# Fitting a nanobody to a Pseudomonas helix-turn-helix protein

How does a binder grip a surface where greasy side chains lie among polar amides and positive charges? It has to cover the nonpolar patches while finding partners for any polar groups it cuts off from water. Here that surface belongs to a helix-turn-helix domain-containing protein from Pseudomonas, and the binder is a nanobody (VHH). No assay lies behind these results: structures and binding effects alike are model predictions.

Target sequence: MSKLVRLTHACLSEIITLSPPYNPLEKLSTREVEVLKWVADGKTGEVIGKVLCVTERTVTHHTVNIMQKLNATNKTAAAVKAALLGII

Starting nanobody: QVQLQESGGGLVQSGGSLRLSCAASRNISIFYRMGWYRQAPGNQRELVASIFDDGDIDYVDSVKGRFTISRDIAENTVYLQMNSLNPEDTAVYYCKGIRLNGDSMRQYWGKGTQVTVSS

A model of the two together, with the target as the first chain:
Amino acid sequence: MSKLVRLTHACLSEIITLSPPYNPLEKLSTREVEVLKWVADGKTGEVIGKVLCVTERTVTHHTVNIMQKLNATNKTAAAVKAALLGII
Amino acid sequence: QVQLQESGGGLVQSGGSLRLSCAASRNISIFYRMGWYRQAPGNQRELVASIFDDGDIDYVDSVKGRFTISRDIAENTVYLQMNSLNPEDTAVYYCKGIRLNGDSMRQYWGKGTQVTVSS
């Protein structure tokens, strides 16, 4: 029990510590927030494209921009950072 | 490991031209997107131009018609041809590559090259 809680806390701390501060000049767009919410829900880019009526490539463009703006190395890290920051 | 090295910067008079090169240490076809960014003193780094793996190209409005991004996959090099330069183009120019592996993204930056446009 306590070991799992410590490991989870350490992972979140590393994610937050390894990230530069949120840059308000590079805020996520309304569309990017929407995409990221579906990413956090575990949907694939293909499914997100169908839900949002855009191509999967358009979804990839949004997720790359999201990861760049949040300085995240993957979609999961981006979703976690956004949740911790209250963006989603 | 991928290294990006810019060259071709320097001092040029207003109205002049420069061609920047970004040499990659590996085959540039591995990149989802390559591009040029610039950072003027006191400003944040901004996108100038990018070229995607499918050949699509994007420019910021302020450089359209003046700058041309291109790549030579055989030479592992991305270029930025900058024409009709003005002092507002003065900045450090950075080459950037983005590689995607599934859900992961890696960003690669060059060290930058100074472009100074005198009036």
């Amino acid at each position: 029990m306590s070991k799992l809680v410590r490991l989870t806390h350490a992972c979140l701390s590393e994610i937050i510590t390894l990230s530069p501060p949120y840059n308000p000049l590079e805020k996520l767009s309304t569309r990017e927030v929407e995409v990221l919410k579906w990413v956090a829900d575990g949907k694939t880019g293909e499914v997100i494209g169908k839900v949002l009526c855009v191509t999967e490539r358009t979804v990839t463009h949004h997720t790359v921009n999201i990861m760049q703006k949040l300085n995240a190395t993957n979609k999961t890290a981006a979703a976690v950072k956004a949740a911790l920051l209250g963006i989603i | 490991q991928v290294q990006l090295q810019e060259s071709g910067g320097g001092l040029v008079q207003s109205g002049g031209s420069l061609r920047l090169s970004c040499a990659a240490s590996r085959n540039i076809s591995i990149f989802y997107r390559m591009g040029w960014y610039r950072q003027a003193p006191g400003n944040q780094r901004e996108l100038v131009a990018s070229i995607f793996d499918d050949g699509d190209i994007d420019y910021v409005d302020s450089v359209k018609g003046r700058f041309t991004i291109s790549r030579d996959i055989a030479e592992n090099t991305v270029y930025l041809q900058m024409n009709s330069l003005n002092p507002e183009d003065t900045a450090v120019y950075y080459c950037k590559g983005i590689r995607l592996n599934g859900d992961s993204m890696r960003q690669y930056w060059g060290k930058g090259t100074q472009v100074t446009v005198s009036s």

Numbering is sequential along each chain, not by an antibody scheme, and residues are the binder's unless marked as the target's. Each variant is built on and compared with the baseline, the best design so far.

## CDR contacts along the target's helices

Problem: Are F52Y, D54G and D103W together likely to strengthen binding?

Solution: No, they probably weaken it greatly. In the starting CDR2, F52 rests against target H61 and D54 forms a salt bridge with target R57. In CDR3, D103 holds target K75 through a salt bridge and a backbone hydrogen bond. The variant has no reliable modelled placement. Removing the acids that face these positive charges is a plausible cause, but no single replacement can be blamed. The baseline stays.

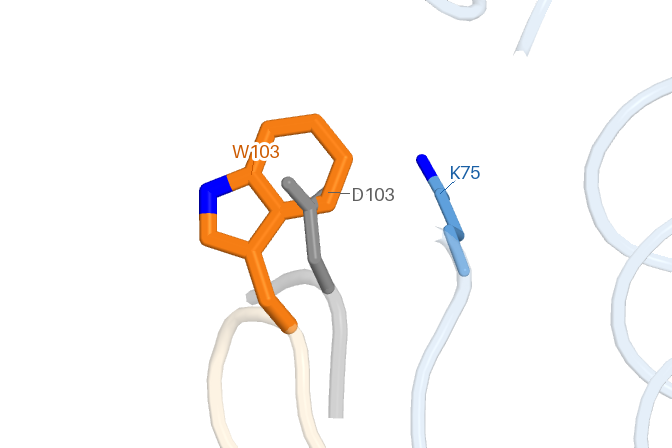
D103W beside target K75, with the old side chain gray, the new one orange and the target blue. These views use one predicted model apiece and draw its polar contacts as dashes; the text goes by what most predictions agree on, which may be fewer bonds.

Problem: Would you estimate that D56E improves, impairs or maintains binding?

Solution: It likely maintains it. Neither aspartate nor the longer glutamate makes steady contact with the target from this CDR2 position, so the extra reach apparently goes unused. D56 is retained.

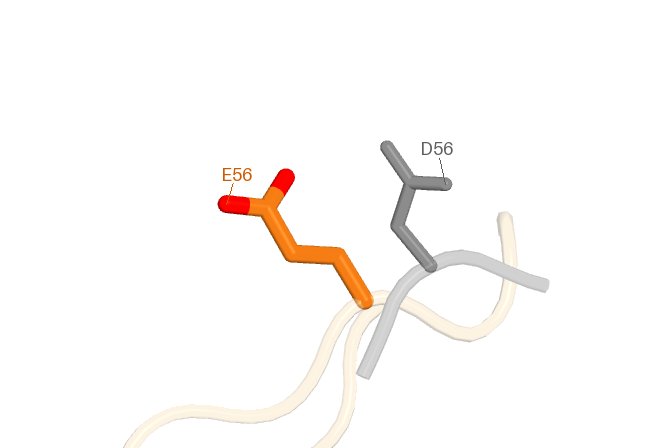
D56E, with no target residue near enough to draw.

Problem: True or false: the variant with R33Q, I98V and Q107K would outperform the baseline in binding the target?

Solution: True, it is predicted to outperform it. R33 in CDR1 only grazes target N65 and Q68, whereas Q33, whose amide can both donate and accept, hydrogen-bonds to them. In CDR3, the smaller V98 keeps isoleucine's packing against target Q68 but not target V64, and K107 trades a faint touch on target Q68 for a hydrogen bond to target N71.

Elsewhere, Y37 gains a hydrogen bond to target Q68, D54 gains one to target H61, and Q44 meets target N23, while D103 loses its backbone bond. Better polar pairing may explain the gain, though the credit cannot be divided. All three replacements enter the baseline.

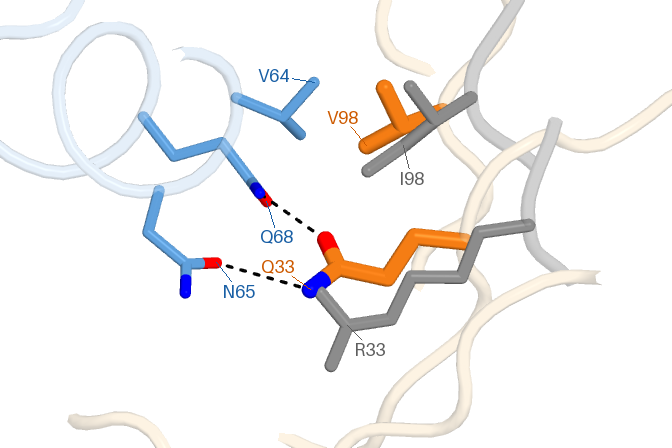
R33Q and I98V with target V64, N65 and Q68.

## CDR2 and its neighbours

Problem: Do D54R, D58Y and K107Q improve complementarity at the interface?

Solution: Yes, predicted binding improves. R54 still lies against target R57, but puts like charges together and gives up aspartate's salt bridge and its hydrogen bond to target H61. Where D58 only brushes target N65, Y58 lays a ring against target P20 and P21. Restoring Q107 loses the hydrogen bond to target N71.

Framework Y37 now nestles against target Y22 and P24 and hydrogen-bonds to the backbone of target Y22. Meanwhile Y32 lets go of target H61, and Q33 loses its bond to target N65. Aromatic faces suit proline rings, so the new grip on this target loop may outweigh the losses. This variant becomes the baseline.

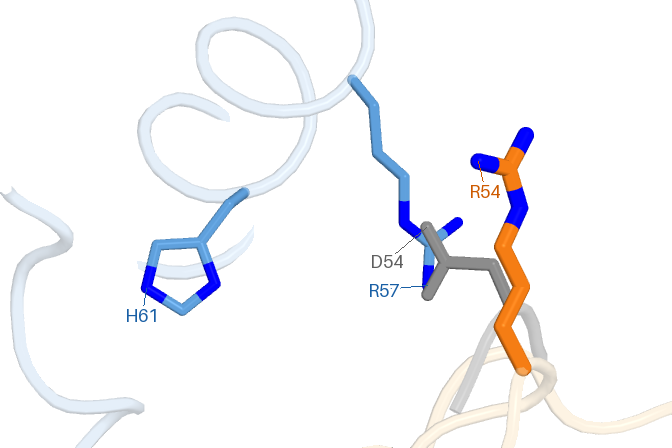
D54R with target R57 and H61.

Problem: What is your best estimate: do F52L, K96I and D103I strengthen, weaken or preserve binding?

Solution: They weaken it severely, by this estimate. In the baseline, F52 contacts target P21 and H61, K96 in CDR3 hydrogen-bonds to target Q68, and D103 pairs with target K75. Isoleucine side chains can make neither polar interaction, and leucine lacks a flat ring. Any of these losses could matter, since the model settles on no dependable complex. None of the replacements is kept.

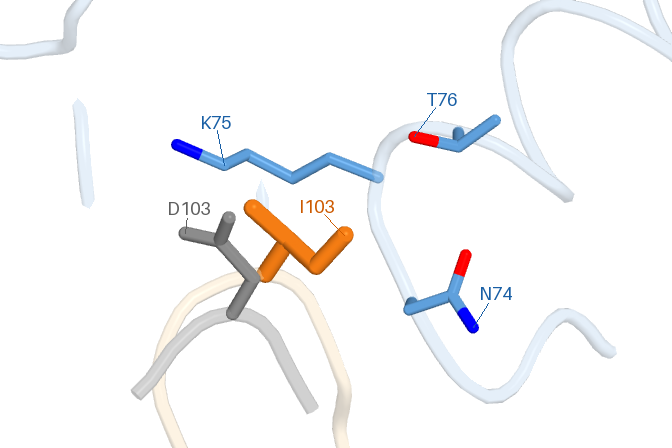
D103I laid onto the earlier design's pose, near target N74, K75 and T76.

Problem: In the model, do Y32F, F52L and D103S tighten or loosen the complex?

Solution: They loosen the modelled complex greatly. Y32 in CDR1, which covers target T60 and V64, loses its hydroxyl. Position 52 again loses its ring, and serine offers target K75 no charge. The new contacts are uncertain. Sharing F52L and a neutral residue 103 with the previous variant casts suspicion on both without separating them. The baseline stands.

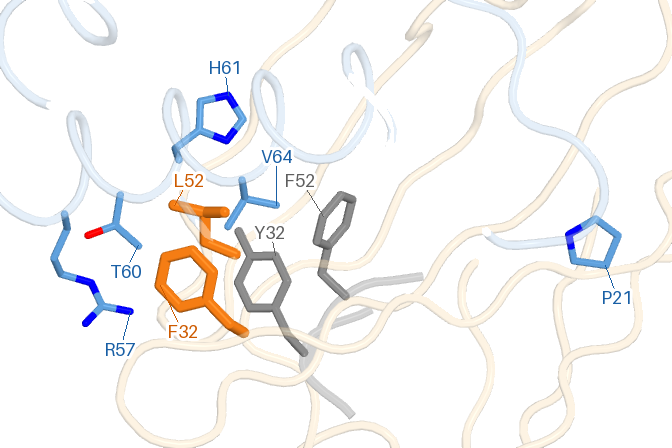
Y32F and F52L with target P21, R57, T60, H61 and V64.

Problem: Are Y32R, R54T and D56P likely to strengthen binding?

Solution: No, they probably weaken it sharply. Arginine puts charge where Y32 covers target T60 and V64, threonine shortens the side chain lying against target R57, and proline may distort CDR2 where D56 skims that same arginine. These remain inferences because the variant cannot be placed with confidence. It is set aside.

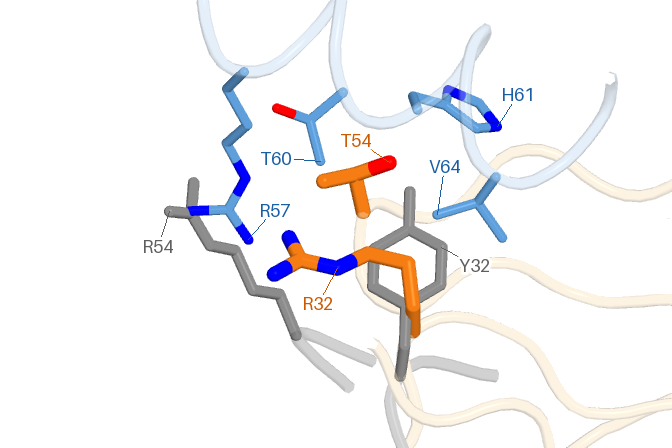
Y32R and R54T with target R57, T60, H61 and V64.

## The target's proline-rich loop

Problem: Would you expect Y58I to improve, impair or maintain binding?

Solution: It likely impairs it, by a wide margin. I58 loses tyrosine's hold on target P20 and P21 and merely grazes target H61. Y37 also leaves target Y22 and P24. New hydrogen bonds from Q33 and Y37 to target Q68 apparently do not compensate. Hydrophobicity alone seems insufficient here, perhaps because a branched chain cannot cover prolines as a ring does. Y58 stays.

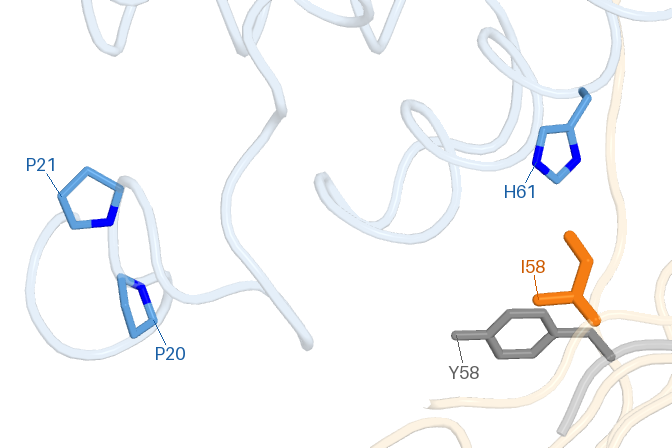
Y58I with target P20, P21 and H61.

Problem: True or false: a variant carrying D53S, Y58N and V98I would bind better than the baseline?

Solution: False, it is predicted to underperform badly. Serine cannot form the salt bridge that D53 in CDR2 makes with target R57, and asparagine offers no ring to the target's prolines. V98, only lightly touching target V64 and Q68 in this baseline, returns to its starting identity. No trustworthy complex emerges to separate these effects, and the baseline is unchanged.

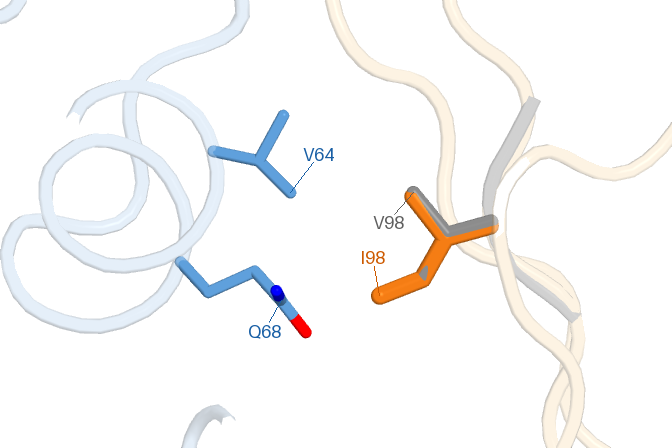
V98I laid onto the earlier design's pose, near target V64 and Q68.

Problem: Does Y58F improve complementarity with the target?

Solution: No, predicted binding is about the same. Phenylalanine sits against target P20 and P21 as tyrosine does. Taken with Y58I, this suggests that the aromatic ring does the work and the hydroxyl is dispensable. The baseline keeps Y58.

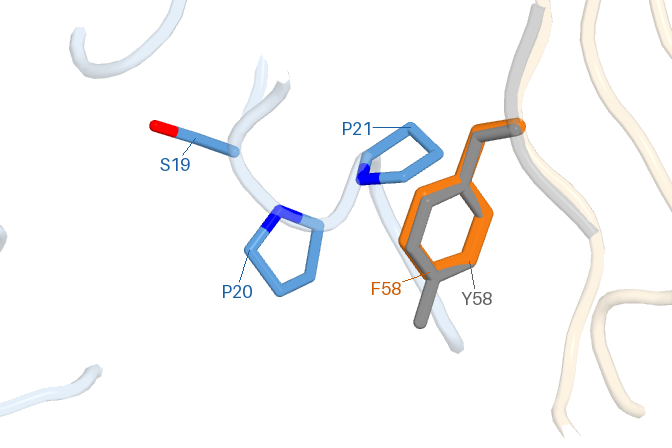
Y58F with target S19, P20 and P21.

Problem: By your best estimate, do R54D, Y58D and V98I strengthen, weaken or preserve binding?

Solution: They weaken it, by this estimate. D54 replaces the like-charge pairing with a salt bridge to target R57, and I98 fits more closely against target V64 and Q68. However, D58 finds no steady partner, and Y37 comes away from target Y22 and P24. Releasing the loop seems to cost more than the restored contacts repay, so the variant is dropped.

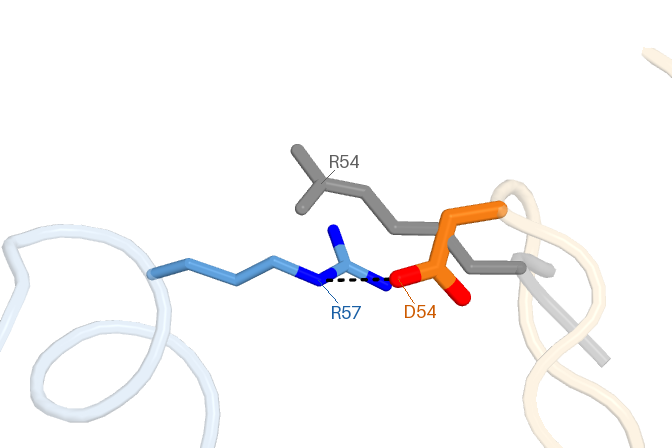
R54D beside target R57.

## The charged and polar side chains

Problem: In the model, does D56E tighten or loosen the current baseline's complex?

Solution: It tightens the modelled complex. D56 scarcely reaches target R57, while glutamate, one methylene longer, forms a salt bridge with it. The same replacement is neutral in the starting design, so the intervening changes have presumably brought this partner within reach. E56 joins the baseline.

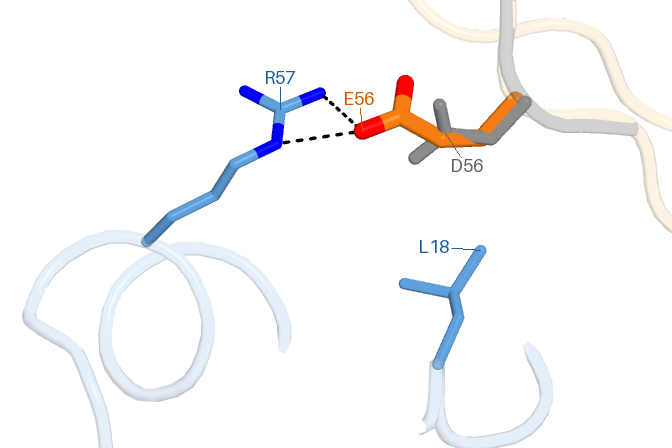
D56E with target L18 and R57.

Problem: Are Y58I, K96Y and L100Q likely to strengthen binding?

Solution: No, they probably weaken it greatly. They remove the ring on target P20 and P21, replace the lysine bonded to target Q68, and put a polar amide where L100 in CDR3 covers target V64. The resulting contacts are unresolved. Y58I is already costly alone, so little can be concluded about the other two. The baseline holds.

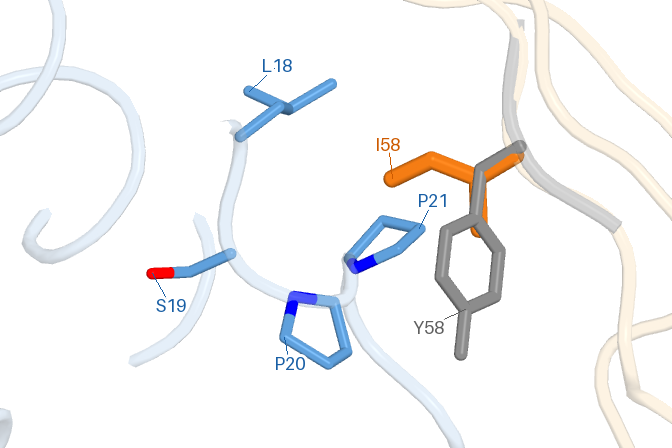
Y58I laid onto the earlier design's pose, near target L18, S19, P20 and P21.

Problem: Would you estimate that Y32E, D103E and S104R improve, impair or maintain binding?

Solution: They likely impair it severely. E32 substitutes a charge for the ring on target T60 and V64. E103 keeps its charge but lengthens a residue that, in this baseline, holds target K75 by both side chain and backbone. R104 adds bulk and positive charge where serine brushes target T73 and N74. With no credible bound arrangement, the cause stays open, and nothing is carried forward.

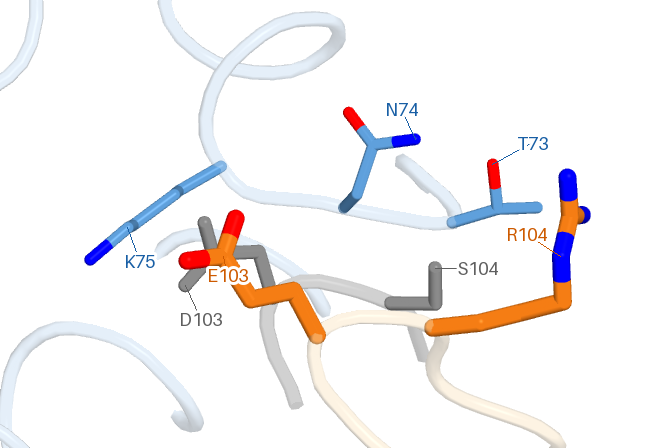
D103E and S104R with target T73, N74 and K75.

Problem: True or false: the variant with D53G, R54Y and K96R would outperform the baseline?

Solution: False, its predicted binding is far weaker. Glycine removes the salt bridge from D53 to target R57, and tyrosine reshapes the adjoining contact with that arginine. R96 keeps lysine's charge, but its broader tip may not suit the hydrogen bond to target Q68. The model gives no firm geometry to check these ideas, and the baseline remains.

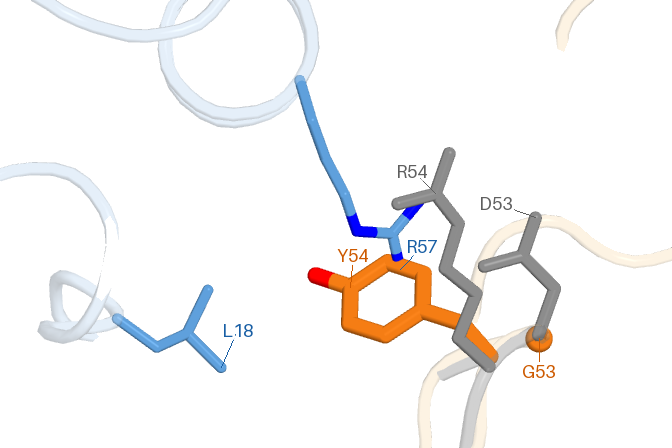
R54Y and D53G laid onto the earlier design's pose, near target L18 and R57.

Problem: Does R54D alone improve complementarity at the interface?

Solution: No, predicted binding worsens greatly. D54 keeps the packing against target R57 and turns a like-charge approach into a salt bridge, but E56 loses its own bridge to that residue. Perhaps D53, D54 and E56 crowd too much negative charge around one arginine, although this exchange of contacts does not fully explain so large a drop. R54 stays.

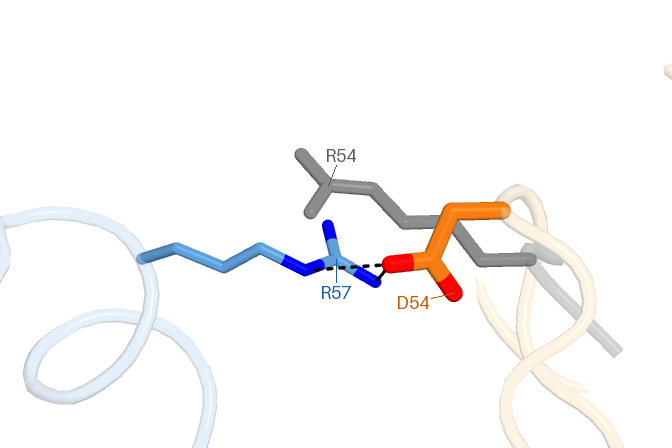
R54D with target R57.

Problem: What would you estimate for Q33M, R54D and Y58D: do they strengthen, weaken or preserve binding?

Solution: They weaken it greatly, by this estimate. Methionine replaces an amide that now only skims target P21, V64 and Q68. The aspartates replace the arginine against target R57 and the ring on the target's prolines. The variant has no dependable placement. Earlier results make positions 54 and 58 the likelier causes, but Q33M is not isolated. The baseline is kept.

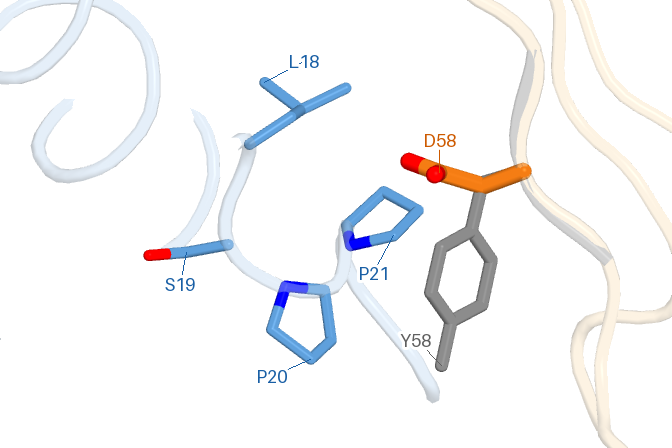
Y58D laid onto the earlier design's pose, near target L18, S19, P20 and P21.

## The whole interface

The best design carries R33Q, D54R, D56E, D58Y and I98V. It is predicted to bind far better than the starting nanobody, through a confidently modelled interface.

Final nanobody: QVQLQESGGGLVQSGGSLRLSCAASRNISIFYQMGWYRQAPGNQRELVASIFDRGEIYYVDSVKGRFTISRDIAENTVYLQMNSLNPEDTAVYYCKGVRLNGDSMRQYWGKGTQVTVSS

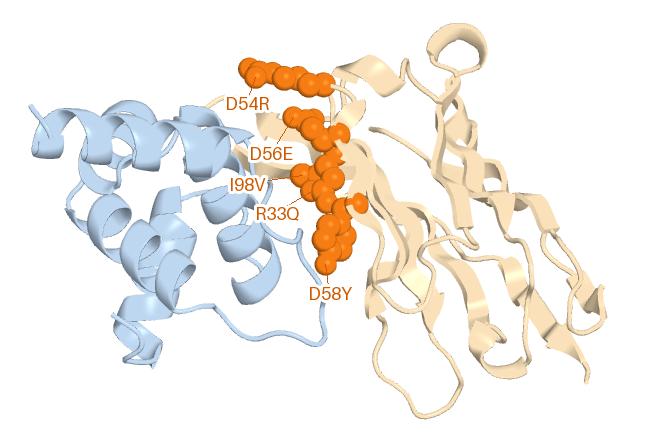
The final complex, with the target pale blue, the binder pale orange and side chains that differ from the start as orange spheres.

What does this target want from a binder? At its proline-rich loop, the predictions favor an aromatic ring at binder position 58, either tyrosine or phenylalanine. F52 and framework Y37, Q44, E46 and L47 extend that contact. Around target R57, they favor D53 and the long acid E56, with arginine rather than another aspartate at 54. Single replacements support the choices at 54, 56 and 58.

Across the rest of the site, the favored design has Y32 and L100 covering target V64, M105 against target M67 and Q68 with a backbone bond to target T73, K96 hydrogen-bonding to target Q68, and D103 pairing with target K75. These preferences, like those for F52 and D53, are less certain because none is tested alone.

The predictions argue against branched or small polar residues at 58, against stripping several rings or charged partners at once, and against adding a salt bridge without checking what it displaces.